Engineer: The target is profilin from Perkinsus: MSWNDYISHYLLSEGKCYAGALGNSSDYKLFAAQGASSEEEGWAATFSEDFVAEVLVDEVTEQTEKVTINEATTLREAMETGTTSHGLFIGGQKYRIVKYETDFDCAGQEVICLFGALGKKGVCVINTGTMLVMGMYDEELGQTGGNCKSACAAFAEFLLQNM

The starting binder is a nanobody: QVQLQESGGGLVQAGGSLRLSCAASGRTDSINGMAWFRQTPGKEREFVAAIFWKGGNRLYADSVKGRLTISRGNAKNTVSLQMNVLKPDDTAVYYCAAESLSGSAAVEYWGQGTQVTVSS

In silico complex, binder last:
């Protein structure tokens, strides 16, 4: 099985997530992505090349600042600290961090689990210490954050047990 | 590197059963599990089932759920595929594969395949 086949099996086959990805914990870069219909849908949902964004630096004065967004860097900040300097960006979209657990139990190990939300969409990211598991859900597709988290946890458990 | 030998293929009537076996030899210390794939002429190879050593995880394609069972064999680095209630659509060459998972790499080693033919 390719990594895309594992993503499909654990995250996509029961419709719990509409897209998923795997990354390296060493540099927070994704190396595989898969969507329900194609690999290209997976990459589109989970990854964007660097881009310039205007980020609000003072809410009272409405001052903004131009910042180059590298998504792997925003993911590293989020997963390592539970916060980000300029936002958590995944697939060119800004997600609000709504949960950050450093003691999530997965196969008897404590791992980092993070949830991001954007309206009716959300993302679950689990860092096993060597690999990142990313699952994305959309409530308009009948998906839930709970089922997405369970699928990501099952995949992370498989990785911890067999690698 | 890793050599895989399938056995147990053949001709069977619809509704019948077969048991395939596969043994891996060579440099097997990096092998995390073993799998079965199948291929009909003119189609891409499709996943059937996999089993992994440490976690004991068993994975199945939806098309075979409830009819096919993957198990570890008695010998080290050996797997079997118990195939029940066979259908003509199960006619294919069945390939054994060894799965090696290392960091961002997923590497497969392939056997030569064994023919399974299900007659109506």
């Amino acid at each position: 099985m390719s990594w895309n086949d594992y993503i499909s099996h654990y995250l996509l086959s029961e419709g719990k997530c509409y897209a998923g990805a795997l990354g390296n914990s060493s540099d927070y870069k994704l190396f595989a992505a898969q969507g329900a219909s194609s690999e290209e849908e997976g990459w589109a949902a989970t990854f964007s090349e660097d881009f310039v964004a205007e980020v609000l630096v003072d809410e009272v004065t409405e001052q903004t600042e131009k910042v180059t967004i590298n998504e792997a860097t925003t993911l590293r900040e989020a997963m390592e600290t539970g916060t980000t300097s300029h936002g958590l960006f995944i697939g060119g979209q800004k997600y609000r961090i709504v949960k950050y657990e450093t003691d999530f139990d997965c196969a008897g190990q404590e791992v980092i689990c993070l949830f991001g939300a954007l309206g009716k969409k959300g993302v679950c990211v689990i860092n096993t210490g060597t690999m990142l598991v990313m699952g994305m859900y959309d409530e308009e597709l009948g998906q839930t954050g709970g089922n997405c988290k369970s699928a990501c946890a099952a995949f992370a458990e498989f990785l911890l047990q067999n690698m | 590197q890793v050599q895989l030998q399938e056995s147990g293929g053949g001709l069977v009537q619809a509704g019948g059963s077969l048991r395939l076996s596969c043994a891996a030899s060579g440099r097997t210390d990096s092998i995390n599990g073993m799998a079965w794939f199948r291929q009909t002429p003119g189609k891409e190879r499709e996943f059937v089932a996999a089993i992994f050593w440490k976690g004991g995880n068993r994975l199945y394609a939806d098309s075979v759920k409830g009819r096919l069972t993957i198990s570890r064999g008695n010998a080290k680095n050996t797997v079997s595929l118990q195939m029940n209630v066979l259908k003509p659509d199960d006619t294919a060459v069945y390939y054994c594969a060894a799965e090696s998972l290392s960091g961002s790499a997923a590497v497969e080693y392939w056997g030569q395949g064994t023919q399974v033919t299900v007659s109506s």

How does it sit?

Analyst: Every structure and binding effect here is inferred by computation rather than observed. Numbering is sequential along each chain, not by an antibody scheme.

The binder covers both ends of the target chain. In CDR2, F52 rests against target Y6, F158 and N162, while G55 and N57 hydrogen-bond to N162, as does N32 of CDR1. In CDR3, L101 lies among target W3, Y6, F158 and M163. Framework F37 and F47 meet target M1, whose backbone bonds to binder E99 and E108.

Engineer: Should N57->T with S104->E be considered a gain-of-binding variant?

Analyst: Yes, it gains predicted binding. T57 keeps asparagine's packing against target F158 and its hydrogen bond to N162. E104 keeps serine's contacts with target W3 and F31, and its longer side chain adds a bond to N24. Binder K54, G55 and E99 gain bonds to target M163, Q161 and Y6 respectively, while binder L59 leaves target M1. The richer network may explain the gain, though neither substitution is isolated. Both enter the parent sequence.

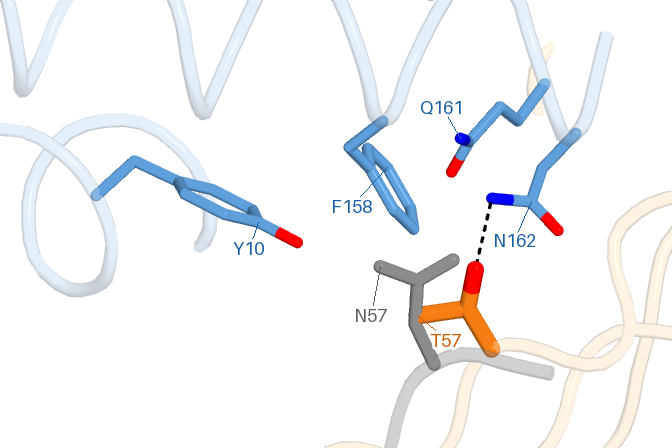
N57->T beside target Y10, F158, Q161 and N162, with the old side chain gray, the new one orange and target residues blue. In every panel, a dashed line is a polar contact in that particular model; only those that persist from model to model count as bonds in the text.

Engineer: Tag G56->R with E99->G as better, worse or a tie.

Analyst: Far worse, with no reliable pose predicted. In the parent, G56 only grazes target N162, while E99 bonds to target M1 and Y6. Arginine adds bulk and charge, and glycine removes a side chain and may loosen CDR3. Either could be responsible.

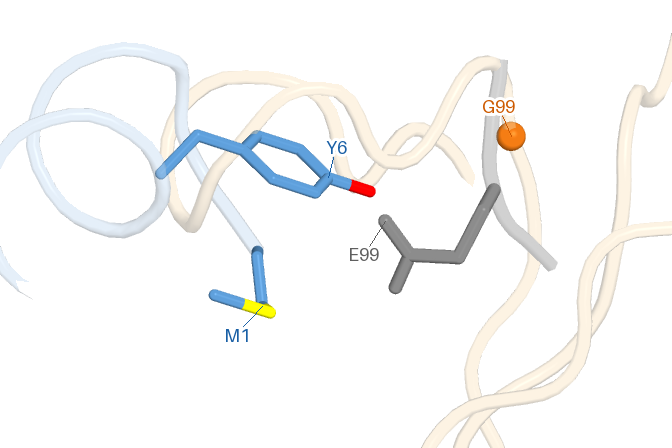
E99->G laid onto the parent's pose, near target M1 and Y6.

Engineer: If we make T57->I and E104->W, do we lose affinity?

Analyst: Yes, predicted affinity falls steeply, and the binder's placement becomes uncertain. Isoleucine lacks threonine's hydroxyl for bonding to target N162, and tryptophan puts a large ring where glutamate meets target N24 and F31. Lost bonding or crowding is plausible.

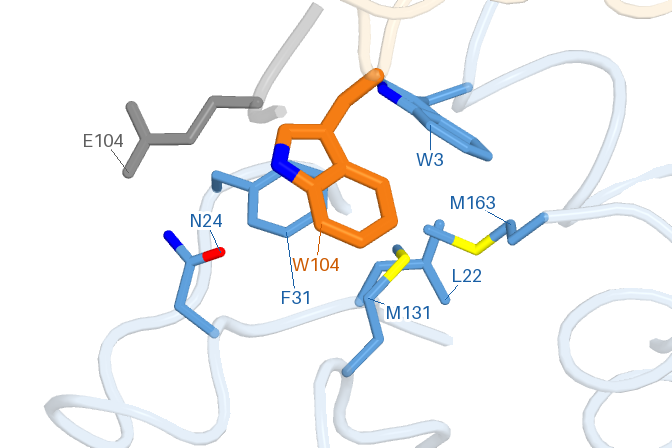
E104->W overlaid on the parent's pose, with target W3, N24, F31 and M131.

Engineer: What is your verdict on L59->F with E99->G: a help, a hindrance or neither?

Analyst: A major hindrance to predicted binding, leaving no trustworthy pose. L59 in CDR2 skims target Y6, H9, Y10 and F158, where a rigid ring might fit poorly. But the glutamate that bonds to target M1 and Y6 is removed again, so phenylalanine cannot be singled out.

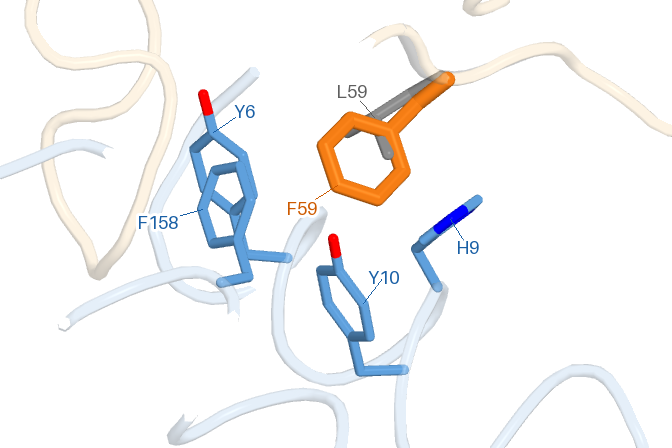
L59->F placed on the parent's pose, facing target Y6, H9, Y10 and F158.

Engineer: How does binding shift, if at all, with L101->Y and A105->F?

Analyst: It shifts sharply downward in the prediction, with no settled pose. L101 is already surrounded by target W3, Y6, F158, N162 and M163, and A105 brushes W3. Two aromatic rings may be more than this part of CDR3 can accommodate.

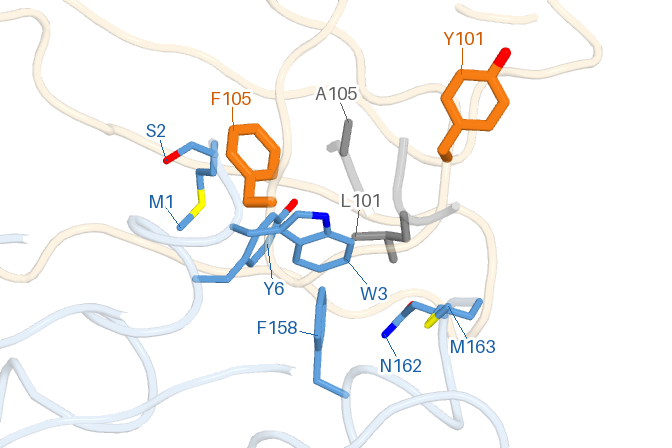
L101->Y and A105->F on the parent's pose, around target W3, Y6, F158 and M163.

Engineer: Does G56->S with E99->T count as a gain of binding?

Analyst: No, it is expected to lose binding heavily, and no dependable pose emerges. Threonine is probably too short to bridge target M1 and Y6 as glutamate does. Serine may also restrict the CDR2 turn beside target N162, so the cause stays open.

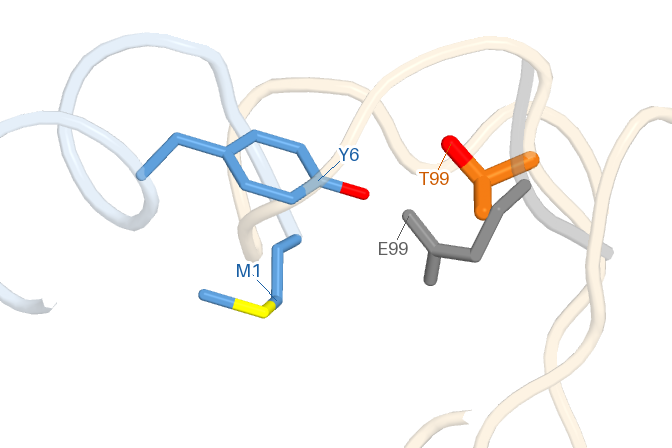
E99->T superposed on the parent's pose, beside target M1 and Y6.

Engineer: Better, worse or a tie for L59->Y with E104->D?

Analyst: Much worse, without a credible modelled complex. Tyrosine enlarges a residue that lightly touches the target helix carrying Y6, H9 and Y10. Aspartate keeps glutamate's charge with less reach toward target N24 and F31. This round cannot separate the two effects.

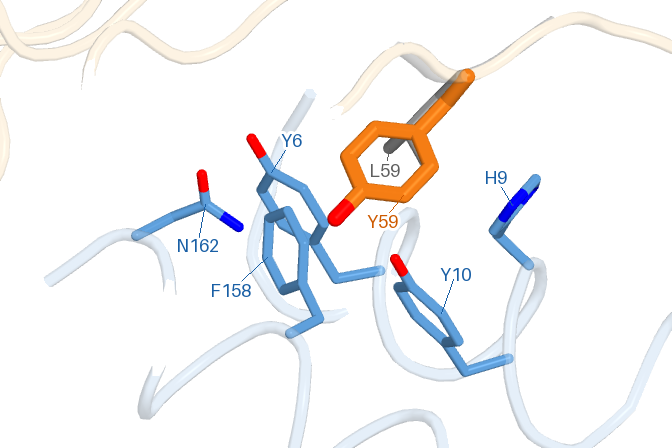
L59->Y laid onto the parent's pose, near target Y6, H9, Y10 and F158.

Engineer: Do N32->Y and L59->T cost us affinity?

Analyst: Yes, computed affinity drops a long way, and the pose is unresolved. Tyrosine replaces the small amide that bonds to the backbone of target N162, while threonine offers less hydrophobic surface than leucine near target Y6 and H9. Either might unseat the binder.

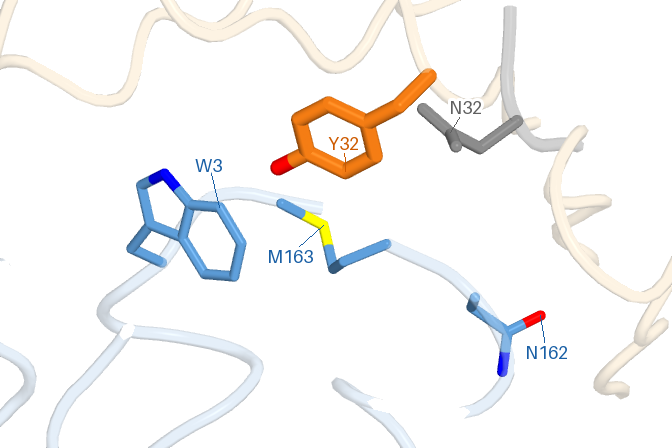
N32->Y with target W3, N162 and M163.

Engineer: Is L59->I with L101->V a help, a hindrance or neither?

Analyst: A severe hindrance in the prediction, which finds no convincing placement. Both substitutions stay hydrophobic but branch closer to the backbone, and valine may underfill the space among target W3, Y6 and F158. That suggests shape matters, although the change at binder position 59 could also be responsible.

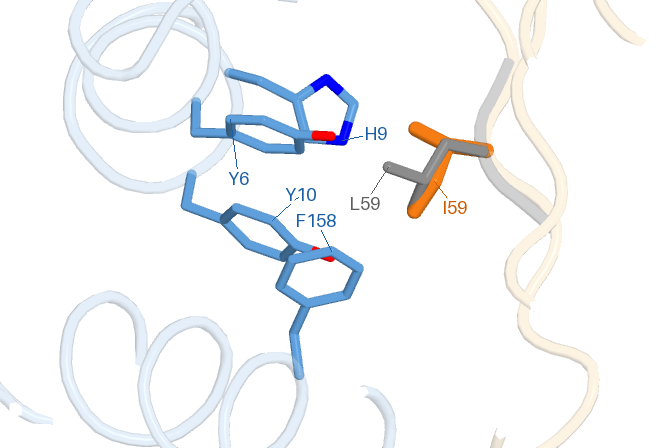
L59->I overlaid on the parent's pose, with target Y6, H9, Y10 and F158.

Engineer: Which way, if any, does binding move with F52->M and G103->Y?

Analyst: Predicted binding moves downward. M52 keeps target F158 and N162 but loses Y6. Where glycine grazes target W3 and F31, Y103 lies against T130, M131 and M163. Binder S102 and A105 gain backbone bonds to target W3, but binder N32, G55 and L101 lose their respective contacts with target N162, Q161 and F158. The additions apparently do not repay those central losses.

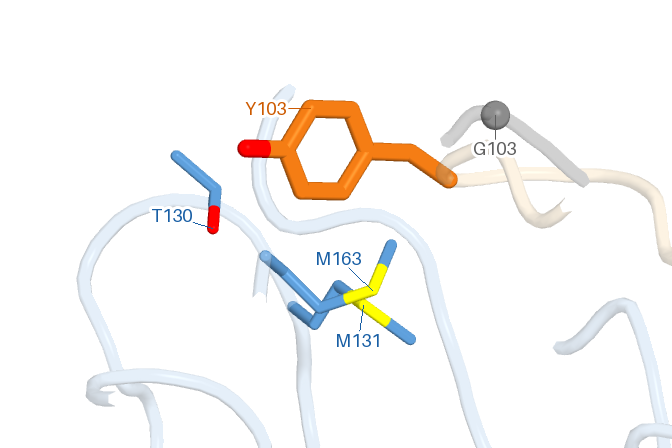
G103->Y beside target T130, M131 and M163.

Engineer: Should we consider G103->P with E108->N a gain-of-binding variant?

Analyst: Yes, modelled binding improves. P103 lightly touches target N24, F31, M131 and M163. N108 keeps glutamate's bond to the backbone of target M1 but gives up its packing there. The backbone bond to target W3 passes from binder E104 to S102. Proline may steady CDR3 in a useful shape, though asparagine could contribute too. The parent sequence takes both.

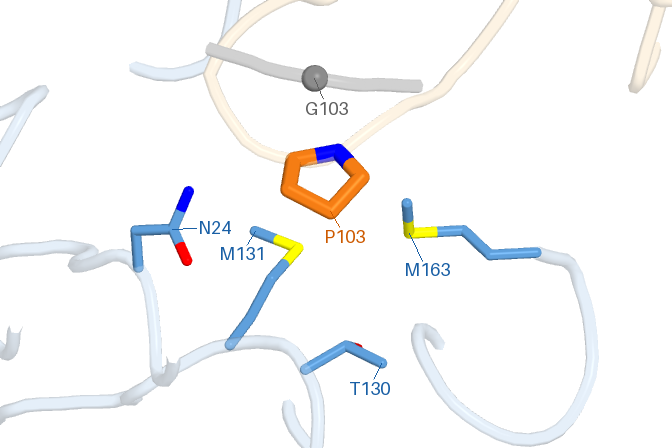
G103->P near target N24, T130, M131 and M163.

Engineer: How would you tag F52->I with S102->G: better, worse or a tie?

Analyst: Worse by a wide margin, with no secure predicted pose. Isoleucine removes the flat ring lying against target Y6, F158 and N162. Glycine could still make serine's backbone bond to target W3, but its flexibility may unsettle the loop.

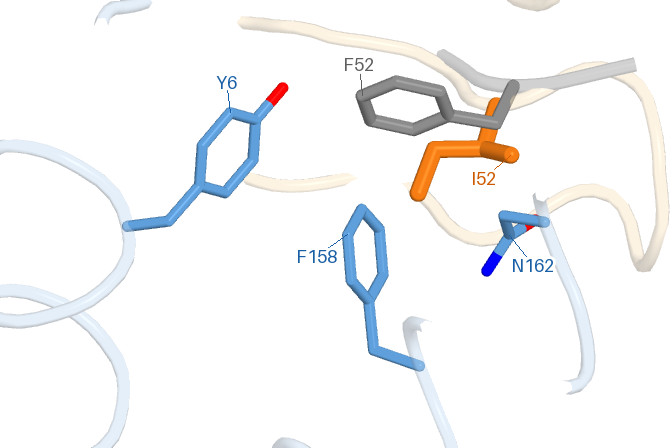
F52->I on the parent's pose, among target Y6, F158 and N162.

Engineer: If we make E104->S and A106->V, do we lose affinity?

Analyst: No, we are predicted to gain it. Returning to serine gives up target N24 and F31, leaving a faint touch on W3. Valine keeps alanine's contacts with target S2 and W3 and extends to M1 and Y6. That extra hydrophobic packing plausibly drives the gain, and glutamate's contacts appear dispensable here. Both substitutions pass into the parent sequence.

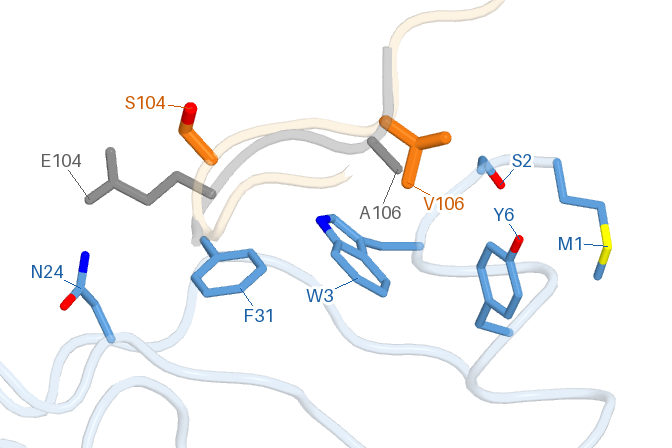
A106->V and E104->S with target M1, S2, W3, Y6, N24 and F31.

Engineer: Your verdict on F52->Y with S104->E: help, hindrance or neither?

Analyst: A large hindrance to modelled binding. F52's packing against target Y6, F158 and N162 disappears, and neither new residue holds a stable contact. Since an earlier parent accommodates E104, suspicion falls on tyrosine's added hydroxyl.

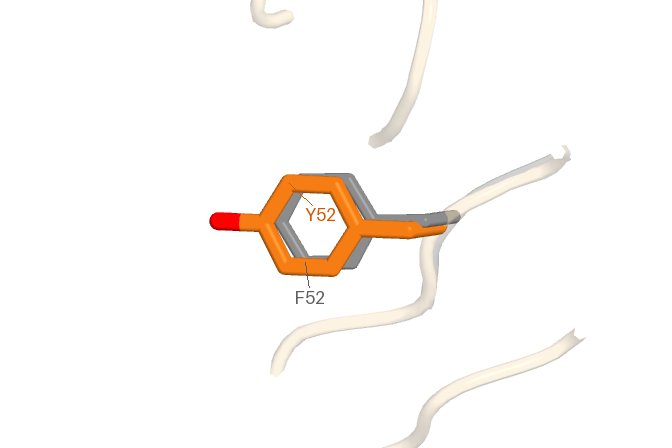
F52->Y with the parent laid onto the new pose, and no target residue close enough to draw.

Engineer: Can you tell me how binding shifts with F52->Y and S102->Q?

Analyst: Strongly downward, as computed. Y52 touches and hydrogen-bonds to target Y6 but loses F158 and N162. Q102 retains the backbone bond to target W3, while binder P103 loses its packing against target M131. A second loss involving tyrosine suggests that this site prefers a nonpolar ring, though neither round isolates it.

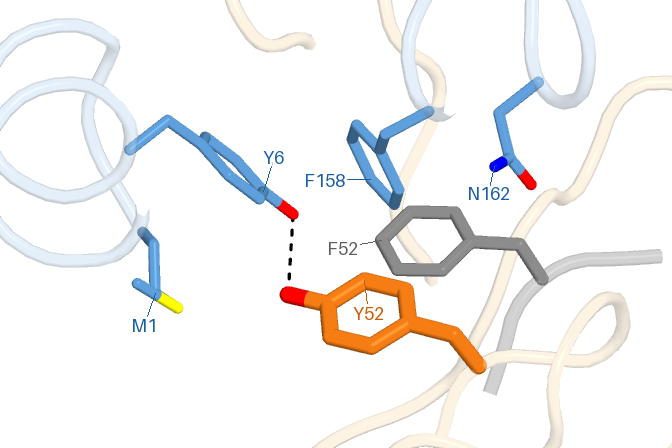
F52->Y beside target M1, Y6, F158 and N162.

Engineer: Is E99->I with S104->E a gain-of-binding variant?

Analyst: No, predicted binding is about the same, so the parent sequence stays. I99 loses the bonds to target M1 and Y6 and merely brushes Y6. E104, like serine, only grazes target W3. The E99 bonds therefore seem inessential in this parent. The contacts do not explain why the earlier glycine and threonine variants fare so differently.

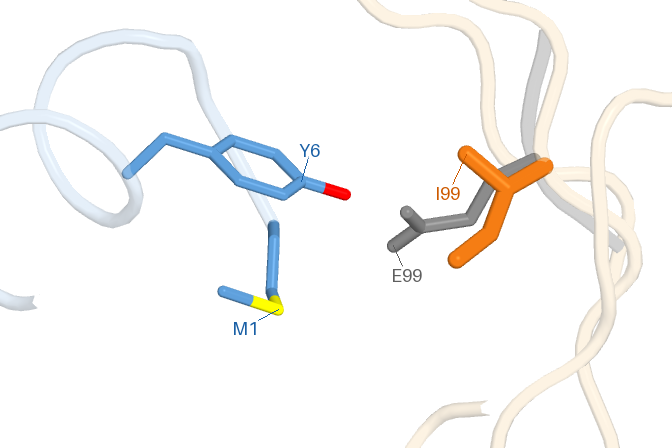
E99->I near target M1 and Y6.

Engineer: Tag N32->G with V106->L: better, worse or a tie.

Analyst: Far worse in the prediction. G32 loses the bond to target N162. L106 keeps target S2, W3 and Y6 but loses M1. Although binder E99 gains packing against target Y6, binder L101 leaves target W3 and F158, and binder S102 loses its bond to W3. Leucine may displace CDR3, or losing the CDR1 bond may let the binder slip.

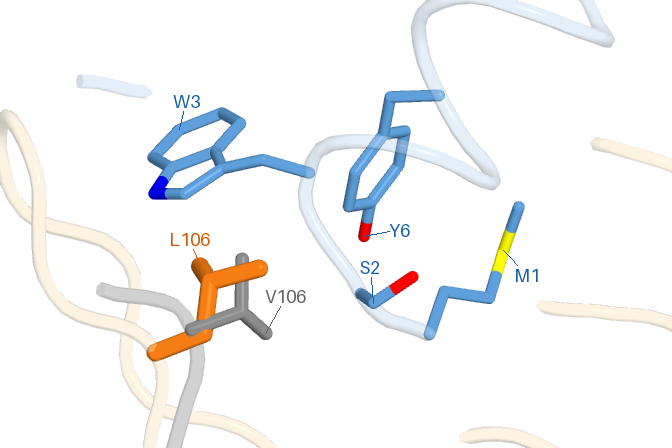
V106->L with target M1, S2, W3 and Y6.

Engineer: Which design is best overall?

Analyst: The one carrying N57->T, G103->P, A106->V and E108->N. It is predicted to bind far better than the start, with a confidently modelled interface.

Its sequence is: QVQLQESGGGLVQAGGSLRLSCAASGRTDSINGMAWFRQTPGKEREFVAAIFWKGGTRLYADSVKGRLTISRGNAKNTVSLQMNVLKPDDTAVYYCAAESLSPSAVVNYWGQGTQVTVSS

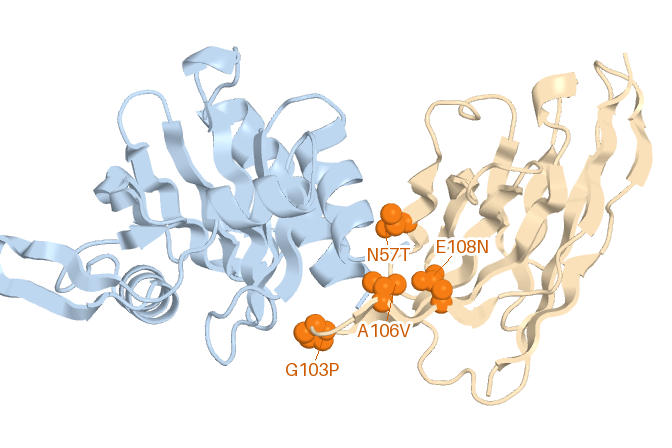
The whole final complex, with the target pale blue, the binder pale orange and side chains that differ from the start as orange spheres.

Engineer: What does this target want from a binder?

Analyst: The predictions favor closely fitted hydrophobic side chains on the target patch formed by W3, Y6 and F158: phenylalanine at binder position 52, leucine at 101 and valine at 106. Around them, they favor binder L59 against target Y6 and H9, binder P103 against target F31 and M131, and framework F37 and F47 against target M1.

They also favor hydrogen bonds to both ends of the target. Binder N32, K54, G55 and T57 hold target Q161 through M163, while binder E99, N108 and the S102 backbone hold target M1, W3 and Y6. Small polar side chains suit binder positions 32, 57 and 108, while 104 accepts serine or glutamate and 99 can tolerate isoleucine.

They argue against replacing binder N32, F52, G56, L59 or L101, even with similar residues, and against glycine or threonine at 99. Because the substitutions come in pairs, each of these preferences remains an inference.